# Variants of a helical minibinder against a bacterial histidine kinase

The target is a bacterial histidine kinase, possibly a single domain of it.

Target sequence: MLVGDLMDRDLTAVSPETTVAEAVEIMAGHRISGVPVVDEEGRILGFLSEKDVIRAALPGYFDLLQDSSFLPDYGQFRKRLQRVTLERVDKYMKGDVIVFEEQDTDLHAAMVLISRNLKRAPVVRDGVFSGVISRADLLDYILHSREEPSD

Starting binder sequence: MRRFTRRDRKAIRRTLSRIRFFAGLLSKLAERMASGKAKPLALAMFRKLLRRFEEAVAELERLLQ

The predicted pose of the binder on its target:
């Protein structure tokens, strides 16, 4: 099977100037943990995940170690999160995103997602955003491959 | 008249998402071309995005038969 056959073709994405708050609402509304960031030509610029947003609102791990006797309270975390959500997604997105082509094999996609500890990654066709492949899509195929008619 | 399964409704929603996505890109690119702010090869990119839009519309038409 090819990635193009297994990917989710819902083209939910944001632009780099979209606020983090808006992107989080989109992720919640579509029940996805991350969203591609695309330019005006539909090219992938990056990927913003819920983990990226949460990490941006937390002190760095080194800062947490320095604050271990003075850990920030929930109120400080909430205030930092509120400030982060007012910023643009391009400030917090991952720019070195793993991207698949529609013609990549399911095995290749599975090996890369597992080895890089990624739940999902964007897929392109001729350089333009065309879908999202996830470990769930690959697992669903594996669980049903014996029962489905061959193409 | 037409009755859609849950699977059909999901496919329709996904196809509408694709139509909306490419329509938005086409609109933005057209504005840049009209204002003289378009990059080189903007026409080639516009044609590529238009074909993707047309593919999505054709898919929607098949789903609604």
């Amino acid at each position: 099977m090819l990635v193009g056959d297994l990917m989710d073709r819902d083209l939910t994405a944001v632009s780099p100037e979209t606020t983090v708050a808006e992107a989080v609402e989109i992720m919640a509304g579509h029940r996805i943990s991350g969203v591609p960031v695309v330019d005006e030509e539909g090219r992938i610029l990056g990927f913003l995940s819920e983990k990226d947003v949460i990490r941006a609102a937390l002190p760095g791990y080194f800062d947490l170690l320095q604050d271990s006797s003075f850990l920030p309270d929930y109120g400080q975390f909430r205030k930092r999160l509120q400030r982060v959500t007012l910023e643009r997604v391009d400030k917090y997105m991952k720019g070195d995103v793993i991207v698949f082509e529609e013609q990549d094999t399911d095995l290749h996609a599975a090996m890369v997602l597992i080895s890089r500890n990624l739940k999902r990654a964007p897929v392109v066709r001729d350089g333009v955003f065309s879908g999202v492949i996830s470990r769930a899509d690959l697992l669903d195929y594996i669980l049903h491959s014996r029962e489905e008619p061959s193409d | 008249m037409r009755r859609f399964t849950r699977r059909d409704r999901k496919a329709i929603r996904r196809t509408l998402s694709r139509i909306r996505f490419f329509a938005g890109l086409l609109s933005k690119l057209a504005e840049r071309m009209a204002s003289g702010k378009a990059k080189p090869l903007a026409l080639a990119m516009f044609r590529k995005l238009l074909r993707r839009f047309e593919e999505a519309v054709a898919e929607l038409e098949r789903l609604l038969q």

Every structure and outcome described here is computed, and none comes from a measurement.

## The middle of helix 1 and the face of helix 2

Trial 1, L25K + R52Y, is predicted to bind much more weakly than the starting design, which serves as the template (the best design so far). In the template, binder L25 on helix 1 lies against the target's E40, E41 and G42. Binder R52 on helix 2 hydrogen-bonds to the backbone of target R125. The variant has no reliable placement on the target, so its contacts are unknown. A lysine beside two glutamates looks attractive, but it may sacrifice leucine's nonpolar fit, and tyrosine may be unable to keep the backbone bond.

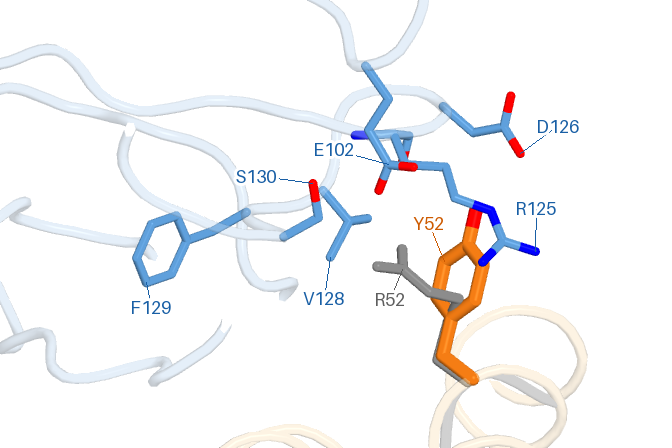
R52Y laid onto the template's pose near target R125, D126 and V128, with the old side chain gray, the new one orange and target residues blue. Only one of the repeated predictions is pictured each time, with dashes for its possible hydrogen bonds; a bond that most other predictions lack is treated as absent in the text.

Trial 2 makes R18V + F21P, and the calculation strongly disfavors it. Binder R18 normally touches target R9 and L11, while F21 rests on a hydrophobic patch formed by target L11, V38 and F129. No dependable complex emerges after the edits. Proline removes the aromatic ring and tends to break helices, making it the likelier cause, although the pair does not separate the two effects.

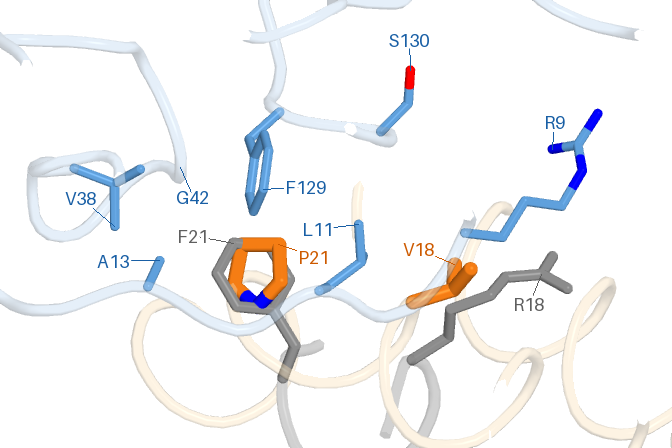
R18V + F21P laid onto the template's pose, with target R9, L11, V38 and F129.

In trial 3, L49S + R52K is predicted to diminish binding sharply. Both edits fall on helix 2, where L49 covers target V128 and R52 reaches the backbone of target R125. The new binding geometry is uncertain. Serine offers little nonpolar surface to a valine, and lysine keeps arginine's charge without its broad hydrogen-bonding group, so either edit could contribute.

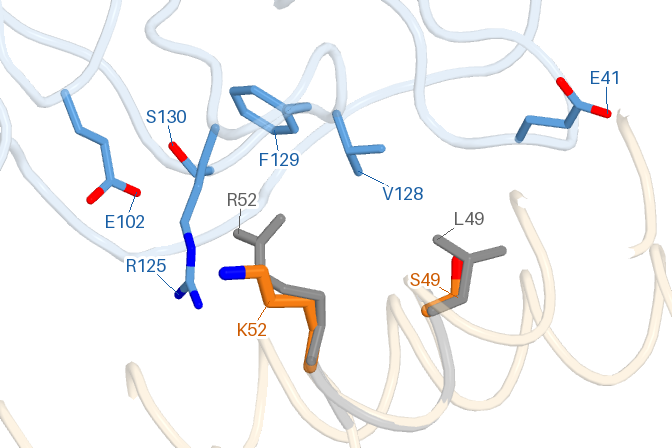
L49S + R52K superimposed on the template's pose, beside target E41, R125 and V128.

Trial 4, K48T alone, is predicted to bind worse. Binder K48 sits near the like charge of target R43, but it also touches target D126 and hydrogen-bonds to its backbone. The threonine variant cannot be placed with confidence. Its short, branched side chain probably cannot reach that backbone, and it suits a helix less well.

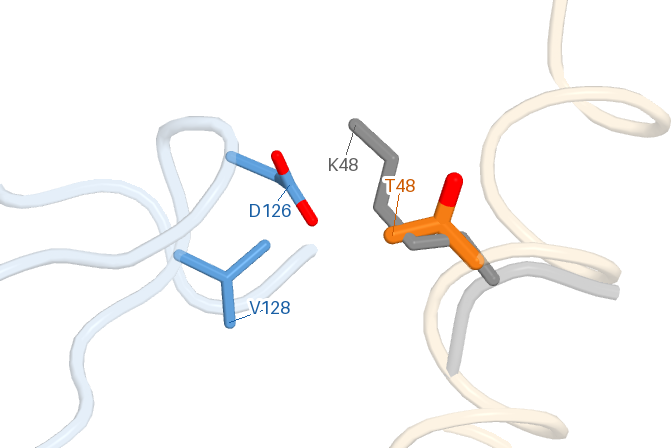
K48T with target D126 and V128.

## Helix 1 and the target loops around R9 and E40

Trial 5 introduces R18Q, which is predicted to bind much more tightly. Binder R18 holds a positive charge close to target R9. Q18 keeps the contact with target L11 and adds a hydrogen bond to the backbone of target R9. The gain plausibly comes from exchanging a repulsion for a neutral amide that can pair with the loop's main chain. R18Q is carried forward in the new template.

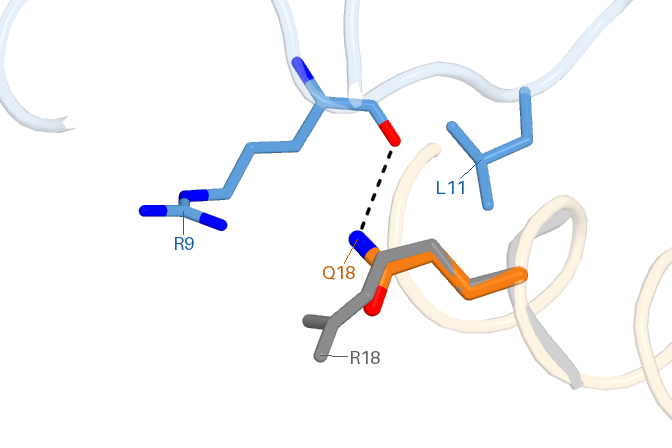
R18Q beside target R9 and L11.

Trial 6, L25N + E31A, is predicted to be very harmful. Binder E31 has no steady contact with the target, whereas L25 leans on the target's E40 loop. The variant settles into no trustworthy pose. Asparagine is shorter, more polar and less comfortable in a helix than leucine, which points toward position 25, though an indirect effect of E31A remains possible.

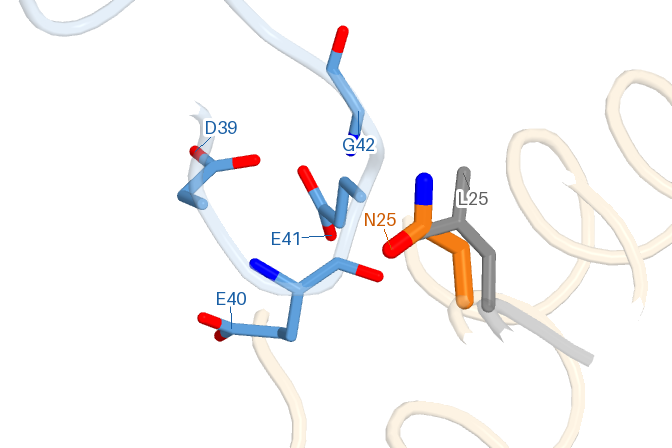
L25N beside the target loop of D39, E40, E41 and G42.

## Around the binder's connecting loop and the target's glutamates

In trial 7, L41N + M45A is predicted to boost binding. L41, in the loop between the binder's helices, has no lasting target contact, and N41 only grazes target E41. On helix 2, A45 touches the same glutamate that M45 did. Binder L49 now meets target E41 too, while binder L25 loses contact with target E41 and G42. The smaller residue at 45 may let this loop sit differently against helix 2, but neither edit can take the credit alone. Both join the template.

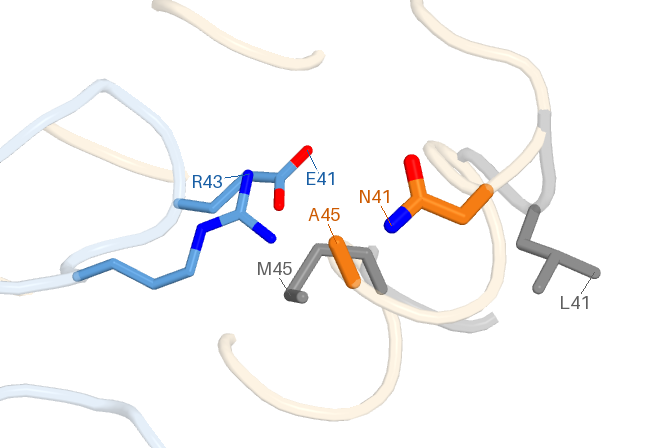
L41N + M45A with target E41 and R43.

Trial 8 combines Q18Y + K28Y and is predicted to bind far worse. The edits replace two polar partners on helix 1: Q18, bonded to the backbone of target R9, and K28, which forms a salt bridge with target E17 and lies against target E40. The variant's contacts cannot be assigned reliably. Tyrosine lacks the charge for that bridge, and its ring may be too bulky at either site.

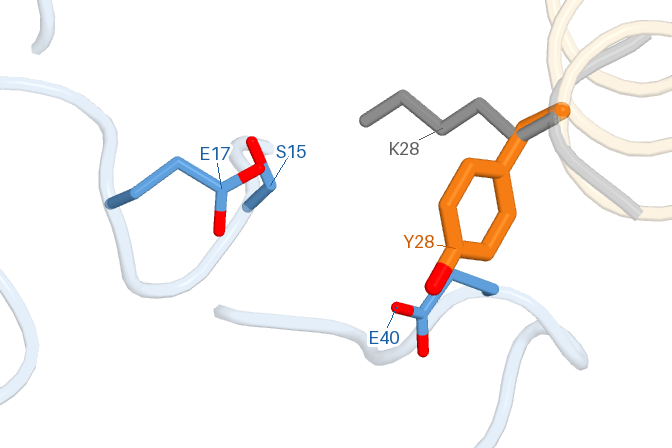
K28Y laid onto the template's pose, near target S15, E17 and E40.

## The target's D8 to L11 loop and R125

Trial 9, D8E + R14D on binder helix 1, is favored by the calculation. Binder position 8 has no steady target contact before or after. Binder R14 forms salt bridges with target D8 and D10, and D14 puts a negative charge beside both, while still touching target R9 and D10. Meanwhile, binder K10 gains a salt bridge with target D8.

These contacts do not readily explain the improvement. The new bridge may compensate in part, and glutamate generally suits a helix better than aspartate, so the edit away from the interface could matter. Both edits are carried forward.

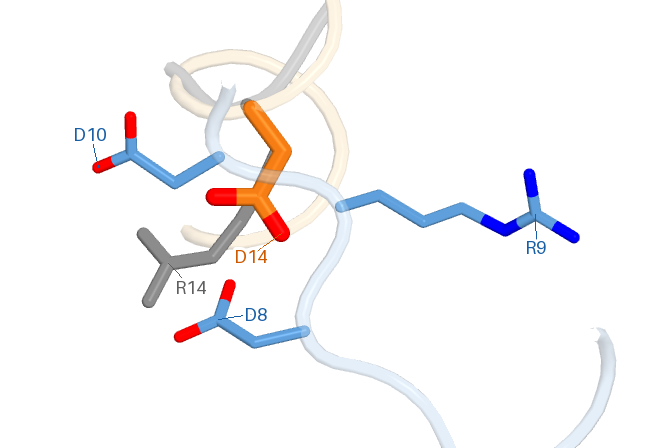
R14D facing target D8, R9 and D10.

With Q18H + R52M, trial 10 is predicted to bind more weakly. Binder H18 preserves glutamine's contacts with target L11 and the backbone of target R9. Binder M52 gives up the hydrogen bond to target R125 and rests against target V128 instead, and binder F21 loses touch with target A13. The missing backbone bond is a plausible cause, suggesting that R52 is useful despite the neighboring positive charge, but histidine may carry a cost too.

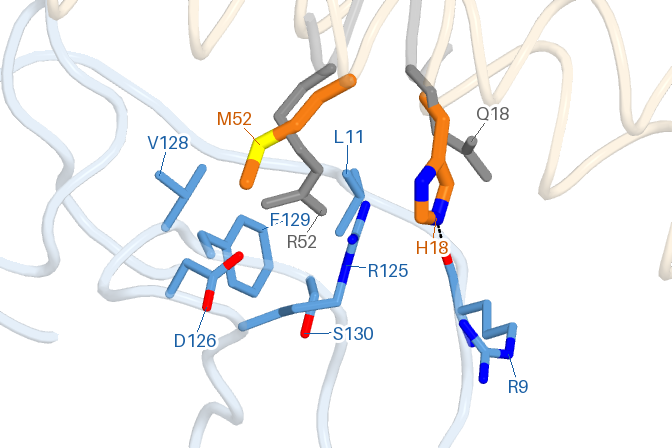
Q18H + R52M with target R9, L11, R125 and V128.

## Helix 2 against target E41

Trial 11, A45L, is predicted to be harmless, leaving binding about the same. Either side chain touches target E41. With leucine, binder L25 regains target E41 and G42, and binder K28 meets target E40. In exchange, binder F22 parts from target V128 and binder L49 from target E41. These shifts may simply cancel, and the template keeps A45.

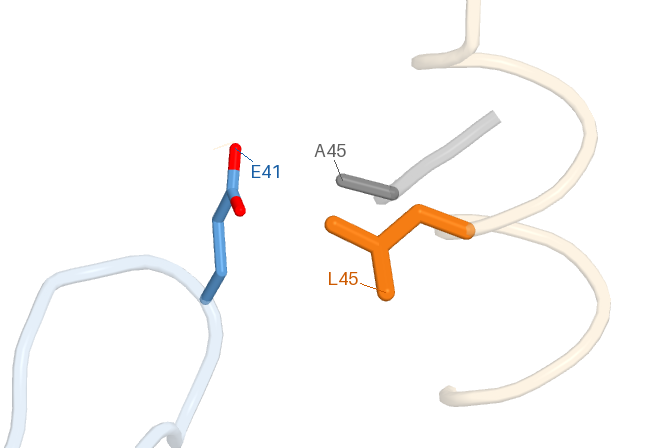
A45L next to target E41.

## Helix 1 from target D10 across the hydrophobic patch

Trial 12 makes F21S + L29N, a pair predicted to diminish binding greatly. In the template, binder F21 spans target L11, A13, V38 and F129, while binder L29 only brushes target E40. The calculation finds no convincing arrangement for the variant. Serine would leave most of the hydrophobic patch uncovered, which seems a larger loss than changing the marginal contact at 29.

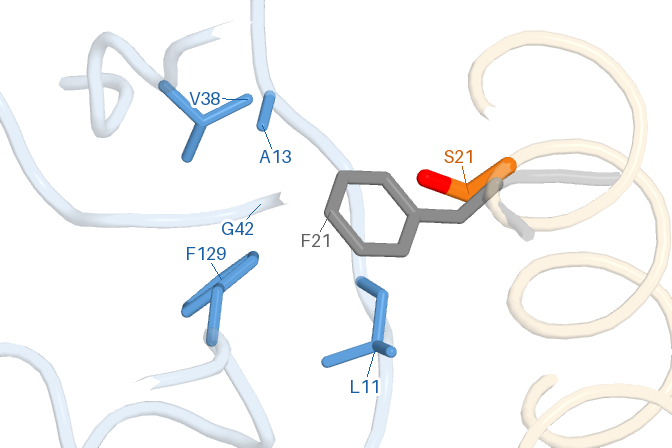
F21S superimposed on the template's pose, among target L11, A13, V38 and F129.

The calculation disfavors trial 13, D14N + S17H. Binder N14 removes the charge conflict and hydrogen-bonds to target D8, which looks useful locally. However, binder S17 hydrogen-bonds to target D10 and the backbone of target L11, and H17 trades these for glancing contacts with target D10 and H30. Binder F21 also loses target A13. A small hydroxyl probably fits this close approach better than a ring does.

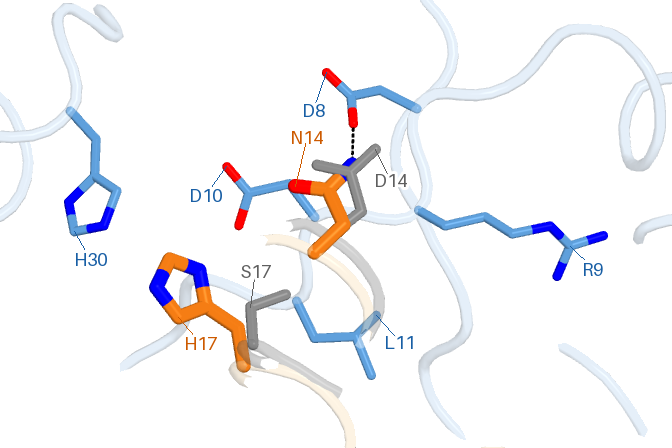
D14N + S17H with target D8, R9, D10, L11 and H30.

Trial 14, S17E + R52W, is predicted to bind much more weakly. Each edit replaces a residue that hydrogen-bonds to the target backbone, at L11 and R125 respectively, and the resulting pose is too uncertain to interpret. Glutamate would bring a negative charge toward target D10, while rigid tryptophan is unlikely to reproduce arginine's reach.

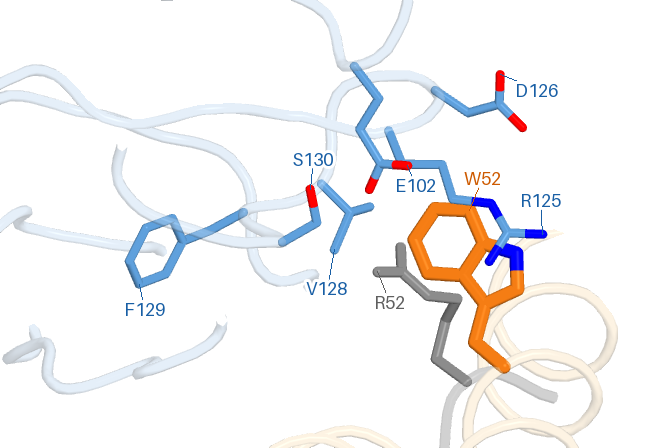
R52W near target E102, R125, D126 and V128.

In trial 15, F21I + L25N is strongly disfavored by the calculation. Binder F21 covers the hydrophobic patch, and L25, one helical turn along, touches target E40. No well-defined complex is obtained for the variant. Isoleucine is nonpolar but may not span the patch as the ring does. Because L25N also appears in the heavily disfavored trial 6, the cost of F21I itself remains unclear.

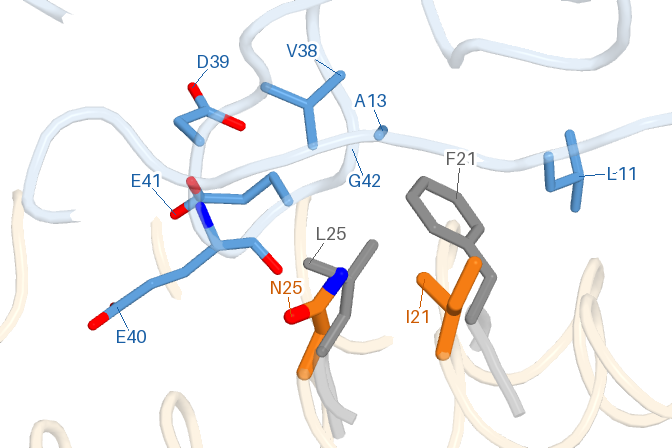
F21I + L25N with target L11, A13, V38 and E40.

Trial 16, the single edit L25Y, is predicted to bind far worse. Where leucine touches target E40, tyrosine spreads across target V38, D39 and E40. Binder S17 adds a packing contact with target D10, but the salt bridge between binder K28 and target E17 disappears. The larger ring may push the helix out of its preferred position, so wider contact need not mean a better fit. The template stays as it is.

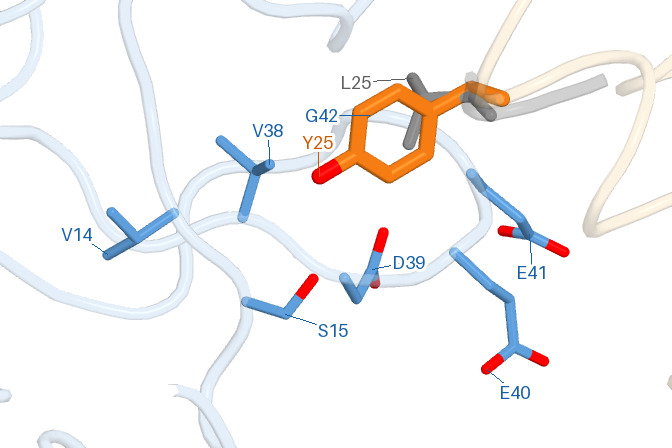
L25Y beside target V38, D39 and E40.

## The whole interface

The best design by prediction is the template from trial 9, carrying D8E + R14D + R18Q + L41N + M45A. It is predicted to bind much better than the starting design, and its interface is modelled with confidence.

Final binder sequence: MRRFTRRERKAIRDTLSQIRFFAGLLSKLAERMASGKAKPNALAAFRKLLRRFEEAVAELERLLQ

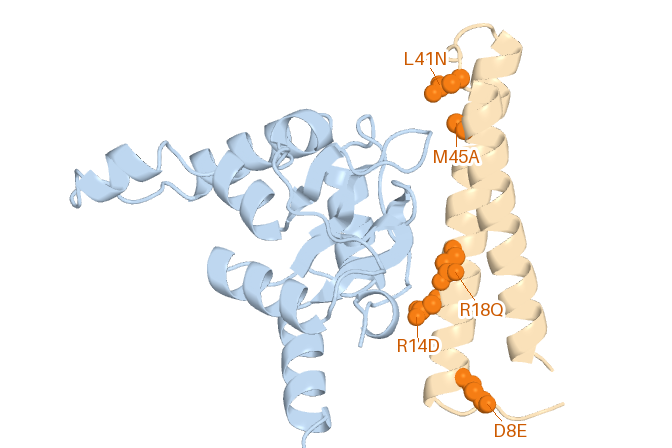
The final complex, with the target pale blue, the binder pale orange and the side chains that differ from the start shown as orange spheres.

The predictions favor a nonpolar center on helix 1. Binder F21 covers target L11, A13, V38 and F129, with binder F22 alongside on target L11 and V128. At binder position 25, a medium-sized aliphatic side chain appears to suit the target's E40 loop: tyrosine is strongly disfavored alone, as are lysine and asparagine within paired edits.

Around that center, the favored designs hydrogen-bond to the target's backbone. They use a small serine at binder 17 for target L11, a neutral glutamine at 18 for target R9, and the long side chains of K48 and R52 for target D126 and R125. Single edits support the choices at 18 and 48, while the evidence at 17, 21 and 52 comes from pairs. Modelled salt bridges link binder K10, K28, R32 and E55 to target D8, E17, E40 and R125, respectively. Binder position 45 accepts alanine or leucine, and aspartate is accommodated at 14, at least together with D8E, so charge matching alone is an incomplete guide.

The predictions argue against a positive charge at binder 18 beside target R9, bulky rings at 17 or 25, proline or small polar residues in the nonpolar center, and replacements that give up the hydrogen bonds to the target's backbone.